Client: Which surface of the target does the binder cover? The target is a collagen triple helix repeat-containing protein 1-like protein from the lancelet Branchiostoma lanceolatum, possibly just one domain of it.
Target sequence: MLTQAGHSKDVQTSQDCQFHKVSSTTALRLTWNGAIRYTGSSEGCARWFFTVNGTECADPAPIDGVVYTPGVNIHRVSTIDGLCYNLPAGSIKVALNVGRCADLSYPVGNANTGWNSYSRIILEELGMSAD
The binder is a 69-residue miniprotein.
Starting binder sequence: MELLPDGKRVYVPEEFIKENNWTTEQLLEYVYKEYNLDPDDPRLVQIFDFKDDPETGESRLVGIEIRKR

Co-folded model of the target and the binder:
Amino acid sequence: MLTQAGHSKDVQTSQDCQFHKVSSTTALRLTWNGAIRYTGSSEGCARWFFTVNGTECADPAPIDGVVYTPGVNIHRVSTIDGLCYNLPAGSIKVALNVGRCADLSYPVGNANTGWNSYSRIILEELGMSAD
Amino acid sequence: MELLPDGKRVYVPEEFIKENNWTTEQLLEYVYKEYNLDPDDPRLVQIFDFKDDPETGESRLVGIEIRKR
């Protein structure tokens, strides 16, 4: 199971914030930058991903990143960045979450986000319309 | 909180966040009003800074930046 604080769970929100989106026709750029790490007794796989109001980006696709480990405890810098279309106007909740990879055959392990460093979420509304 | 000379950047430090037991949404509304920022200006960029708690490993919001692109 996956945790930010060393506890195991299937999915855990690591960081969240709020954004005021002006228009429903604009894109949202979501960027996270920081340190991530996944470790376990043997090889493992974990997935960091954005949600908007509890749901992953549908258009064009989820915004995520994967860490595979052969069992070593290594923190590495990562940027998870993408554009999401067809999001509503108004106040939206943006979260960075960590969970298991799609391949559930990997043993559960321990995840960490932002260890011993600063990390940040950058949100920017862009004038592109959803197709 | 800091305001750049041209009035295009506001930074909300951790001590202000802790002092006001507000949600992030309430905090942003306060900042928009206080600094005459138009919340409907789509050029506004929001940056949320986090730091881990060294004992628990949990992320803590330590800063918010609002600026115009």
């Amino acid at each position: 199971m996956l945790t930010q604080a060393g506890h195991s769970k299937d999915v855990q929100t690591s960081q969240d914030c709020q954004f005021h989106k002006v228009s429903s026709t604009t894109a949202l750029r979501l960027t996270w930058n920081g340190a991530i790490r996944y470790t376990g007794s043997s090889e493992g796989c974990a997935r960091w991903f954005f949600t908007v109001n509890g749901t992953e980006c549908a258009d064009p696709a989820p915004i995520d990143g994967v860490v595979y480990t052969p069992g070593v405890n290594i923190h590495r810098v990562s940027t998870i960045d993408g554009l999401c279309y067809n999001l509503p106007a108004g106040s939206i909740k943006v979260a960075l979450n960590v969970g298991r990879c799609a391949d559930l055959s990997y043993p559960v392990g321990n995840a960490n986000t932002g260890w011993n460093s600063y990390s940040r979420i950058i949100l920017e509304e862009l004038g592109m319309s959803a197709d | 909180m800091e305001l750049l000379p041209d009035g295009k950047r506001v930074y909300v430090p951790e001590e202000f966040i802790k002092e006001n037991n507000w949600t992030t949404e309430q905090l942003l509304e306060y900042v928009y009003k206080e600094y005459n920022l138009d919340p409907d200006d789509p050029r506004l960029v929001q940056i949320f800074d986090f730091k881990d708690d060294p004992e628990t490993g949990e992320s803590r919001l330590v800063g918010i930046e609002i600026r115009k692109r």

Consultant: It covers a sheet edge and a neighboring loop. Target residues Ser14 to His20 and Tyr118 to Leu126 form strands, and Asn112 to Ser117 lead into the second. The binder's second strand, residues 45 to 52, pairs with the target through backbone hydrogen bonds to Ser119, Ile121 and Leu123. Its helix 2 sits over Gln18, and Arg69, near the tail, forms a salt bridge with Glu124. All of this is modelled, and each verdict on binding is a prediction computed from the modelled interface, not a measurement. Whether any design really binds is unknown.

Client: Hey, Leu28Glu with Phe50Leu: good idea or bad idea for binding? Leu28, in helix 2, touches the target's Gln18. Phe50, in strand 2, covers Gln15, Ser119 and Ile121.

Consultant: Bad idea; predicted binding drops sharply, and the starting design remains the current lead. Glu28 still reaches Gln18, but Leu50 keeps only its backbone bond to Ser119. Leucine is smaller than phenylalanine and has no ring, which may leave this patch poorly covered.

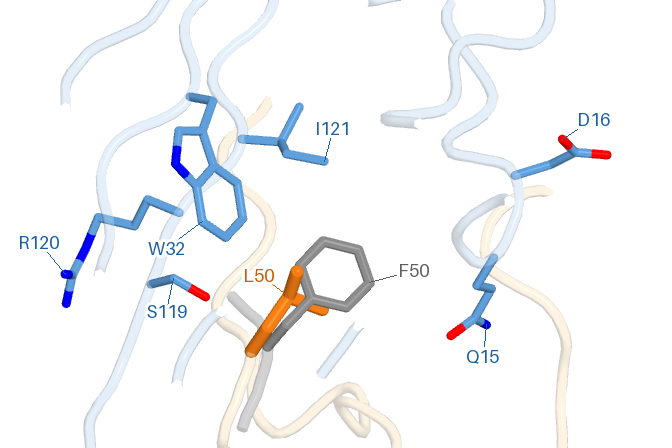
Phe50Leu, with the old side chain gray, the new one orange, and the target's Gln15, Ser119 and Ile121 among the residues in blue. Only one of the repeated predictions is pictured each time, with dashes for its possible hydrogen bonds; the description keeps to bonds found in a majority of the models.

Client: Will Phe48Ala, Phe50Leu, Asp52Trp and Thr56Phe together let the binder engage the target more strongly? In strand 2, Phe48 touches Cys17, and Asp52 sits by Gly114 and Trp115 and bonds to the backbone of Asn116. Thr56, in a loop, only grazes Ala5.

Consultant: No, less strongly, by prediction, so the lead stays. Trp52 spreads over Asn112, Gly114, Trp115 and Asn116, while Ala48 and Leu50 hold their old contacts and Phe56 finds no lasting one. Losing two aromatic rings may outweigh the gain at 52, though the substitutions can't be separated.

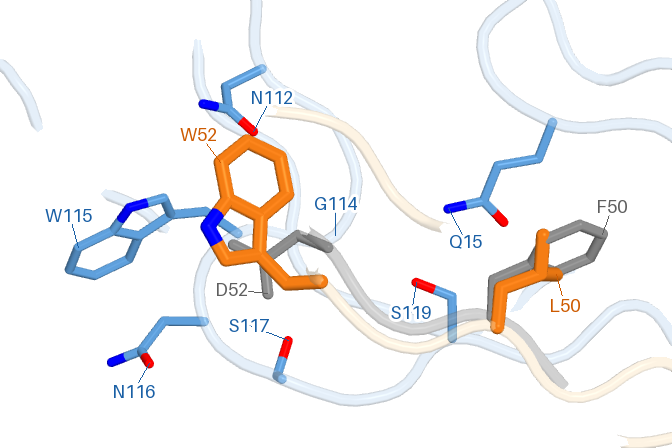
Phe50Leu and Asp52Trp beside the target's Gln15, Ser119, Gly114, Trp115 and Asn116.

Client: Could Pro39Asp, Ile47Val, Phe48Gln and Phe50Ile cost the binder some of its grip on the target? Pro39, in a loop, touches His20, and Ile47, in strand 2, touches Arg120 and Ile122.

Consultant: Yes, the predicted grip loosens, and the lead is unchanged. Asp39 and Val47 keep their neighbors, and Gln48 adds a hydrogen bond to the backbone of Asp16. Ile50, however, shifts to Leu2 and Gln15, away from Ile121. A likely factor is the loss of aromatic bulk along strand 2.

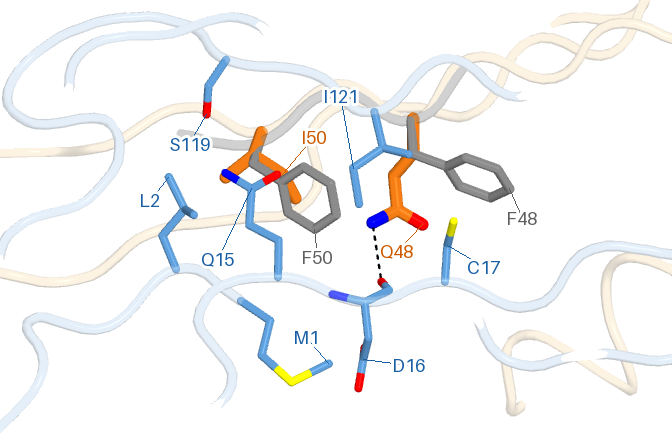
Phe48Gln and Phe50Ile near the target's Leu2, Gln15, Asp16, Cys17 and Ile121.

Client: Could you please describe how the Asp40Trp, Phe50Ser, Thr56Tyr, Arg69Tyr variant fares against the current lead? Asp40, in a loop, hydrogen-bonds to His20. Arg69 pairs with Glu124 and also bonds to the backbone of Glu125.

Consultant: It fares far worse in the prediction, and the lead stands. The model settles on no reliable pose, so new contacts can't be read. One plausible contributor is tyrosine at 69, which has no positive charge to offer Glu124.

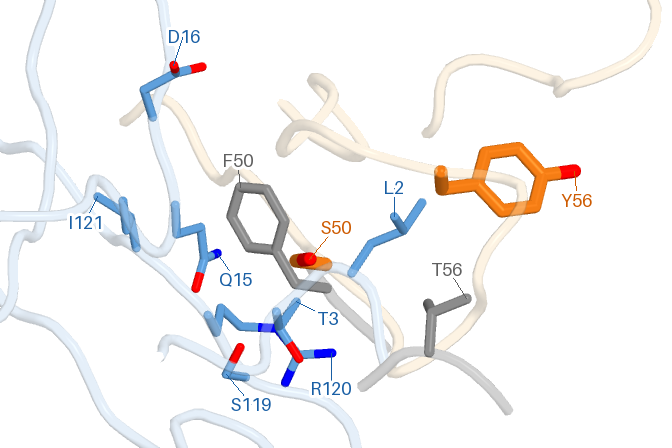
Phe50Ser and Thr56Tyr, with the target's Gln15, Ser119 and Ile121 among the residues drawn.

Client: I would be grateful to learn whether the Asp40Leu, Phe50Ile, Gly57Thr, Arg69Met variant is expected to keep, gain or lose binding to the target. Gly57 opens strand 3 and just brushes Gln4; the other three positions are as before.

Consultant: Likely to lose much of its binding, by prediction, so the lead is kept. Again the placement is too uncertain to interpret contact by contact. Methionine is uncharged, so the salt bridge to Glu124 can't form, which may be part of the cause.

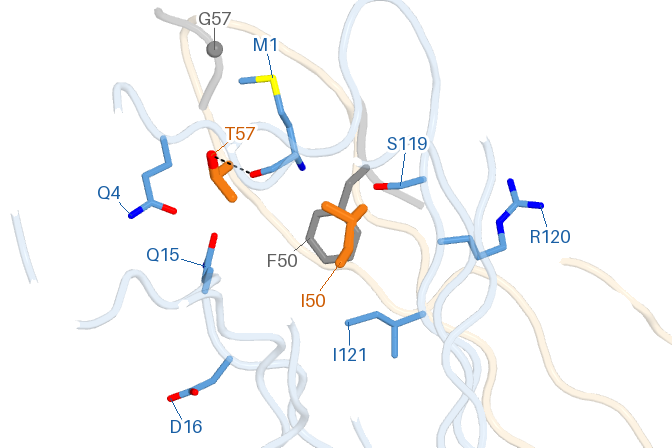
Phe50Ile and Gly57Thr near the target's Gln4, Gln15, Ser119 and Ile121.

Client: Hey, Lys51Pro with Arg69Ala: good idea or bad idea for binding? Lys51, in strand 2, lies against Ser117 and Tyr118.

Consultant: Bad idea; predicted binding falls heavily, and the lead holds. No dependable pose emerges here either. Proline lacks the backbone N–H that strands use for pairing, so it may disturb strand 2, but Arg69Ala also removes a charge, and the two effects are not separated.

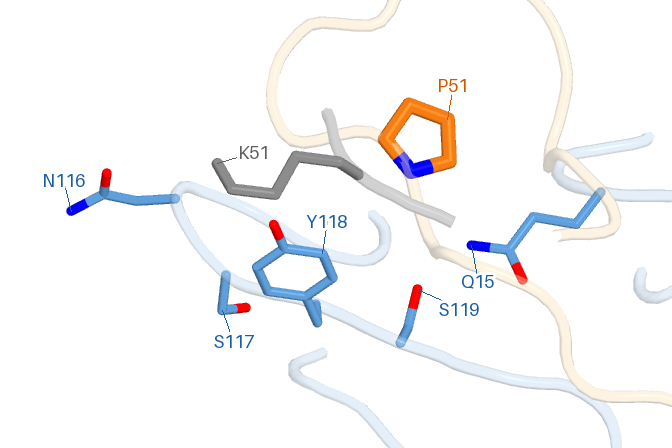
Lys51Pro, with the variant laid onto the earlier design's pose, near the target's Ser117 and Tyr118.

Client: Will Pro39Ile, Asp49Thr, Phe50Trp and Asp52Trp let the binder engage the target more strongly? Asp49, in strand 2, forms a salt bridge with Arg120.

Consultant: Yes, more strongly, by prediction, and this candidate becomes the current lead. Ile39 stays on His20, and Thr49 touches Arg120 without the salt bridge. Trp50 covers Gln15, Asp16, Arg120 and Ile121; Trp52 covers Asn112, Gly114, Trp115 and Asn116. The two broad aromatic side chains probably help, but the four substitutions arrive together.

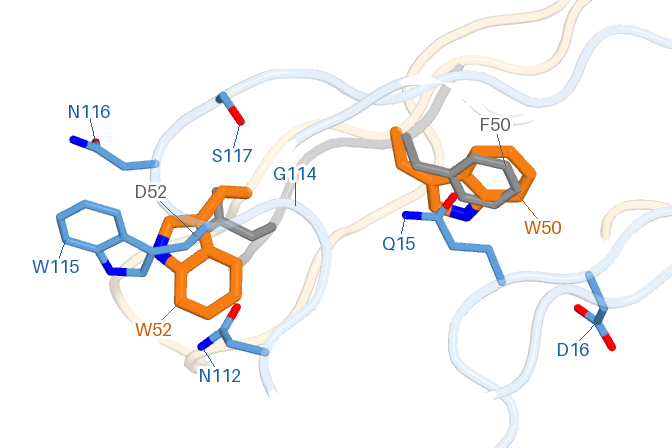
Phe50Trp and Asp52Trp beside the target's Gln15, Asp16, Asn112, Gly114, Trp115 and Asn116.

Client: Could Thr24Glu, Asp41Asn, Ile47Leu and Ser59Asn cost the new lead some of its grip? Thr24, in helix 2, now bonds to the backbone of Asp16 and touches Cys17. Asp41, in a loop, grazes Val22, and Ser59, in strand 3, lies lightly by Gln15, Thr113 and Gly114.

Consultant: Yes, the predicted grip loosens, and the lead stays. Leu47 holds its contacts and Asn59 gains a bond to the backbone of Thr113. Glu24 bonds to the backbone of Cys17 but brings its negative charge close to that of Asp16, a probable penalty.

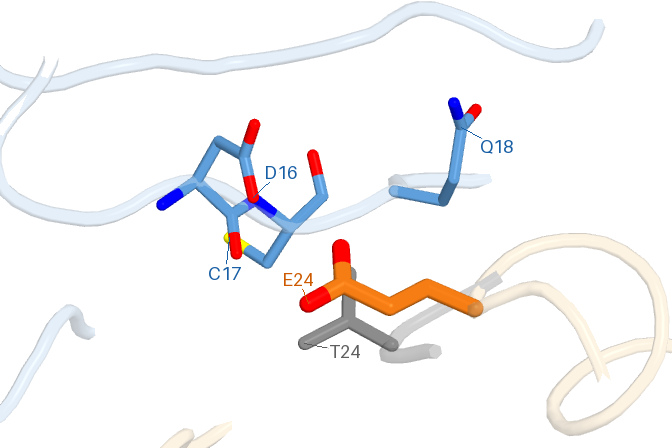
Thr24Glu near the target's Asp16, Cys17 and Gln18.

Client: Could you please describe how the Thr49Asp, Trp52Phe variant fares against the current lead?

Consultant: It fares worse in the prediction, so nothing is carried forward. Asp49 restores the salt bridge with Arg120, while Phe52 keeps Gly114, Trp115 and Asn116 but loses Asn112. Thr24 also drops its bond to Asp16. The regained charge pair apparently doesn't offset the rest; which substitution does the harm is unresolved.

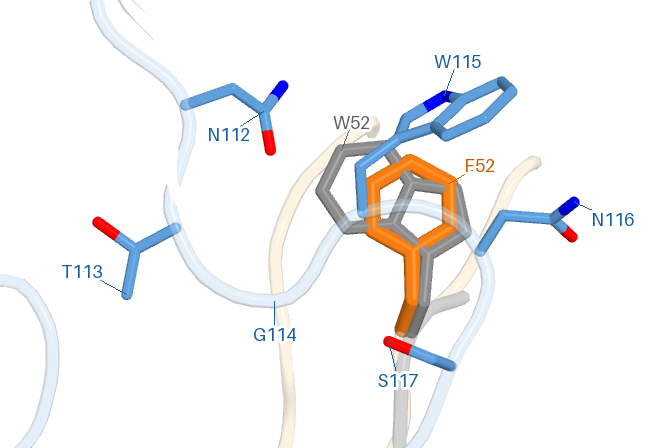
Trp52Phe near the target's Asn112, Gly114, Trp115 and Asn116.

Client: I would be grateful to learn whether the Leu28Glu, Asp41Glu variant is expected to keep, gain or lose binding. In the lead, Leu28 still touches Gln18 and Asp41 grazes Val22.

Consultant: Likely to lose binding, by prediction, and the lead remains. Glu28 leaves Gln18 and only skims His20, Glu41 has no lasting contact, and Glu25 and Pro42 lose theirs to Gln18 and Val22. A charged side chain probably suits position 28 less well than a greasy one.

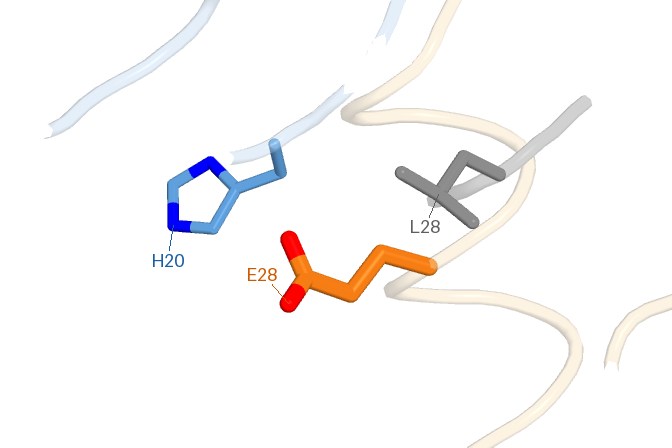
Leu28Glu near the target's His20, with the old binder laid onto the new pose.

Client: Hey, Thr24Ile, Ile39Lys, Trp50Phe and Trp52Leu: good idea or bad idea for binding?

Consultant: Neither, really. Predicted binding holds about steady, and the lead is retained. Ile24 touches Cys17 and Gln18, Lys39 stays on His20, and Phe50 keeps Gln15 and Ile121. Leu52 keeps Gly114 and Trp115 but loses the backbone bond to Ser117. New hydrogen bonds from Asp40 to His20 and from Ser59 to Gln15 may compensate.

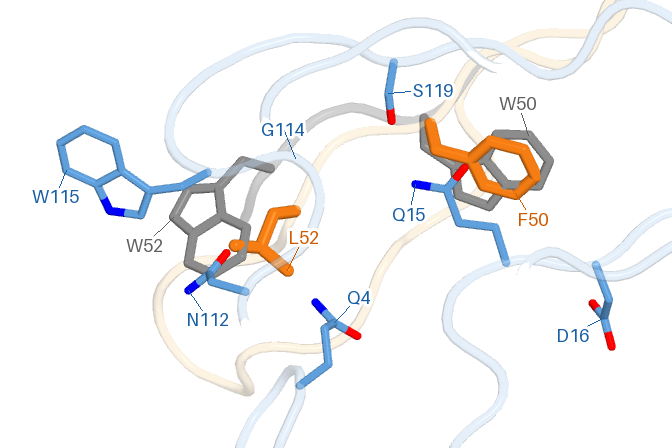
Trp50Phe and Trp52Leu near the target's Gln15, Asp16, Asn112, Gly114 and Trp115.

Client: Will Glu25Leu, Asp40Arg, Arg43Phe and Trp50Leu let the binder engage the target more strongly? Glu25, in helix 2, touches Gln18, Asp40 now only grazes Val22, and Arg43, in a loop, has no steady contact.

Consultant: No, far less strongly, by prediction; the lead stands. Leu25 keeps Gln18, Arg40 still grazes Val22, and Phe43 just reaches Met128. Leu50 moves to Met1, retaining only the backbone bond to Ser119 from its former set. As with the first candidate, leucine may be too small and ringless for position 50.

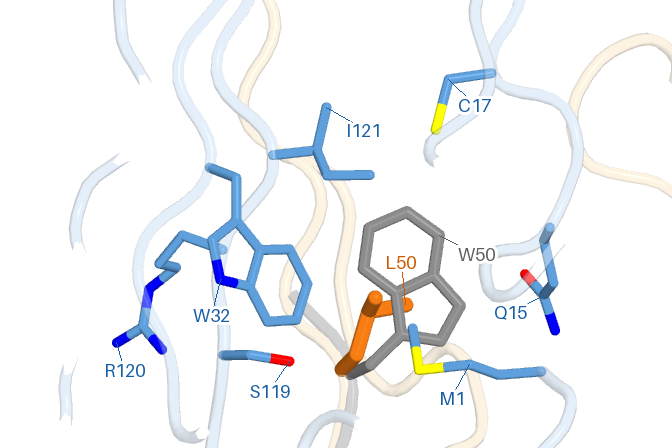
Trp50Leu near the target's Met1, Gln15, Ser119, Arg120 and Ile121.

Client: Could Thr24Trp with Trp52Tyr cost the binder some of its grip on the target?

Consultant: Yes, the predicted grip loosens, and the lead is unchanged. Tyr52 keeps Gly114, Trp115 and Asn116 and adds a hydrogen bond to Trp115. Trp24 touches Gln18, but Glu25 and Leu28 both lose that residue, and Val62, in strand 3, loses Tyr118. Trp24's bulk may be crowding its helix neighbors.

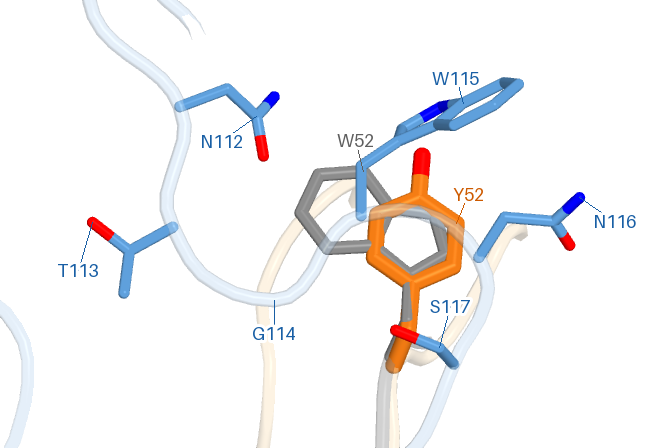
Trp52Tyr near the target's Asn112, Gly114, Trp115 and Asn116.

Client: Could you please describe how the Val45Ala, Gln46Met, Trp50Phe, Trp52Phe variant fares against the current lead? In strand 2, Val45 touches Glu124, and Gln46 touches Phe19 and bonds to the backbone of Gln18.

Consultant: It fares about equally in the prediction, so the lead stays. Ala45 and Met46 keep Glu124 and Phe19, though Met46 gives up the bond to Gln18. Phe50 holds Gln15, Ser119 and Ile121, and Phe52 holds Gly114, Trp115 and Asn116. Phenylalanine is still aromatic, which may be why so much contact survives.

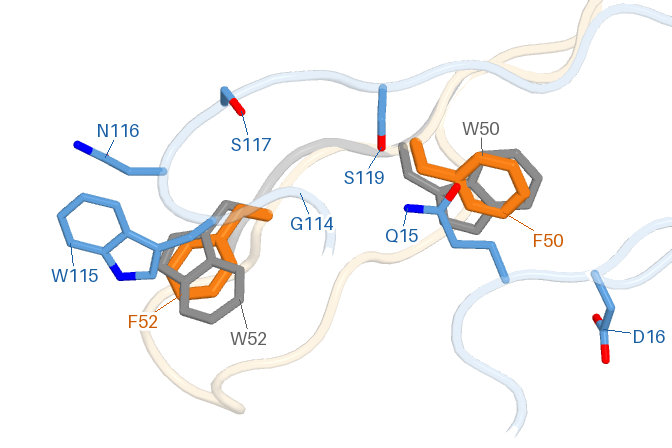
Trp50Phe and Trp52Phe near the target's Gln15, Ser119, Gly114, Trp115 and Asn116.

Client: I would be grateful to learn whether the Arg43Gln, Leu44Met, Val62Leu, Arg69Gln variant is expected to keep, gain or lose binding. Leu44, in strand 2, grazes Phe19 and Leu123; Val62 touches Tyr118; Arg69 still pairs with Glu124.

Consultant: Likely to lose binding, by prediction, and the lead is kept. Leu62 stays on Tyr118, Gln43 and Met44 make no steady contact, and Gln69 merely skims Glu124. Neutral glutamine can't form the salt bridge, a probable part of the loss.

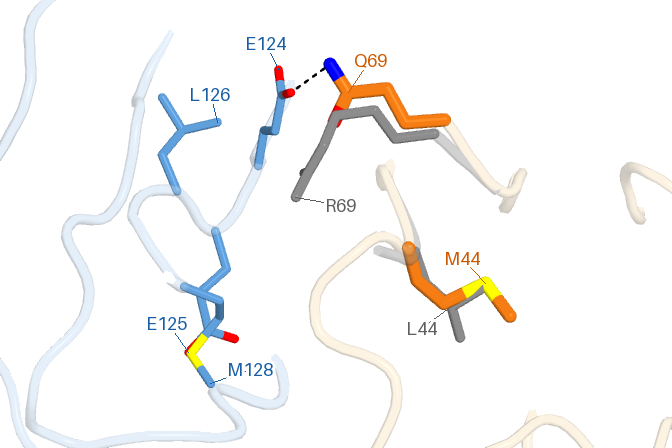
Leu44Met and Arg69Gln near the target's Glu124, Glu125 and Met128.

Client: Hey, Glu25Arg, Arg43Asn, Val45Asn and Gln46Thr: good idea or bad idea for binding?

Consultant: Bad idea; predicted binding drops, and the lead holds. Yet Arg25 stays on Gln18, Asn45 on Glu124 and Thr46 on Phe19. The bonds from position 46 to Gln18 and from Thr24 to Asp16 disappear, but the contacts alone don't clearly explain the result.

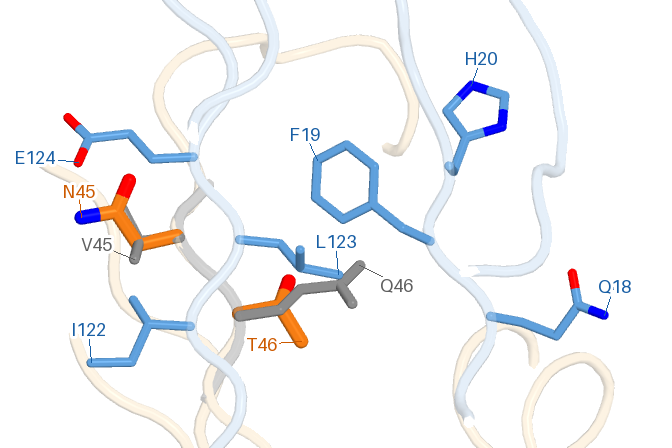
Val45Asn and Gln46Thr near the target's Gln18, Phe19 and Glu124.

Client: Will Gln46Leu with Ser59Asp let the binder engage the target more strongly?

Consultant: Yes, more strongly, by prediction, and this candidate becomes the current lead. Leu46 stays on Phe19 without the bond to Gln18, and Asp59 hydrogen-bonds to Gln15. Asp40 regains His20, and Trp50 adds Cys17. Greasy leucine probably suits aromatic Phe19 better than polar glutamine, though Asp59 may share the credit.

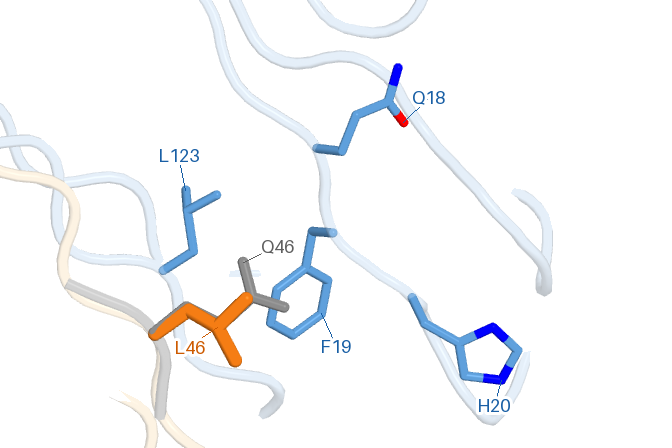
Gln46Leu near the target's Gln18, Phe19 and Leu123.

Client: Which design is the overall best, then?

Consultant: That last one. It differs from the start by Pro39Ile, Gln46Leu, Asp49Thr, Phe50Trp, Asp52Trp and Ser59Asp, and is predicted to bind better than the start.
Final binder sequence: MELLPDGKRVYVPEEFIKENNWTTEQLLEYVYKEYNLDIDDPRLVLIFTWKWDPETGEDRLVGIEIRKR

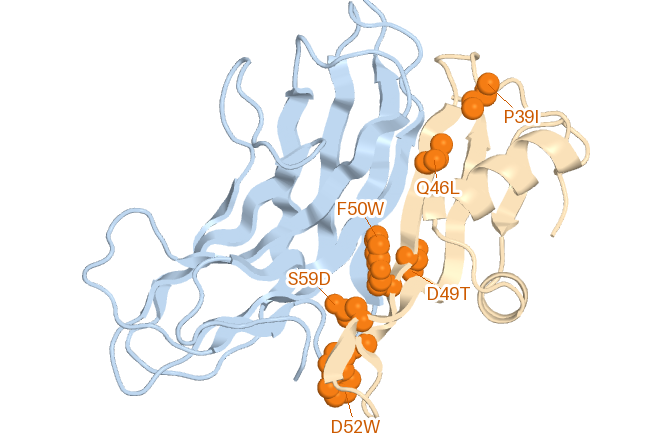
The whole final complex, with the target pale blue, the binder pale orange, and the side chains that differ from the start shown as orange spheres.

Client: What does this target want from a binder?

Consultant: The predictions favor a strand that pairs with Ser119, Ile121 and Leu123 and carries large, greasy side chains. Position 50 matters most consistently: tryptophan or phenylalanine appears in every candidate that holds up, while leucine, isoleucine and serine appear only in weaker ones. At 52, tryptophan covers the Gly114 to Asn116 loop well; phenylalanine and leucine also occur in candidates that tie, so the need is looser. Leucine at 46 looks suited to Phe19.

Around that core, keep leucine at 28, since glutamate there accompanies a loss both times. Keep arginine at 69 to face Glu124; all four replacements sit in weaker candidates, though always with other changes. At 24, avoid a negative charge near Asp16. Avoid proline at 51, with the caution that it was tried only alongside the loss of Arg69. Aspartate at 59 can reach Gln15, but its own share is unproven. Nor does an added salt bridge guarantee a gain: aspartate at 49 pairs with Arg120, yet the best predicted design has threonine there.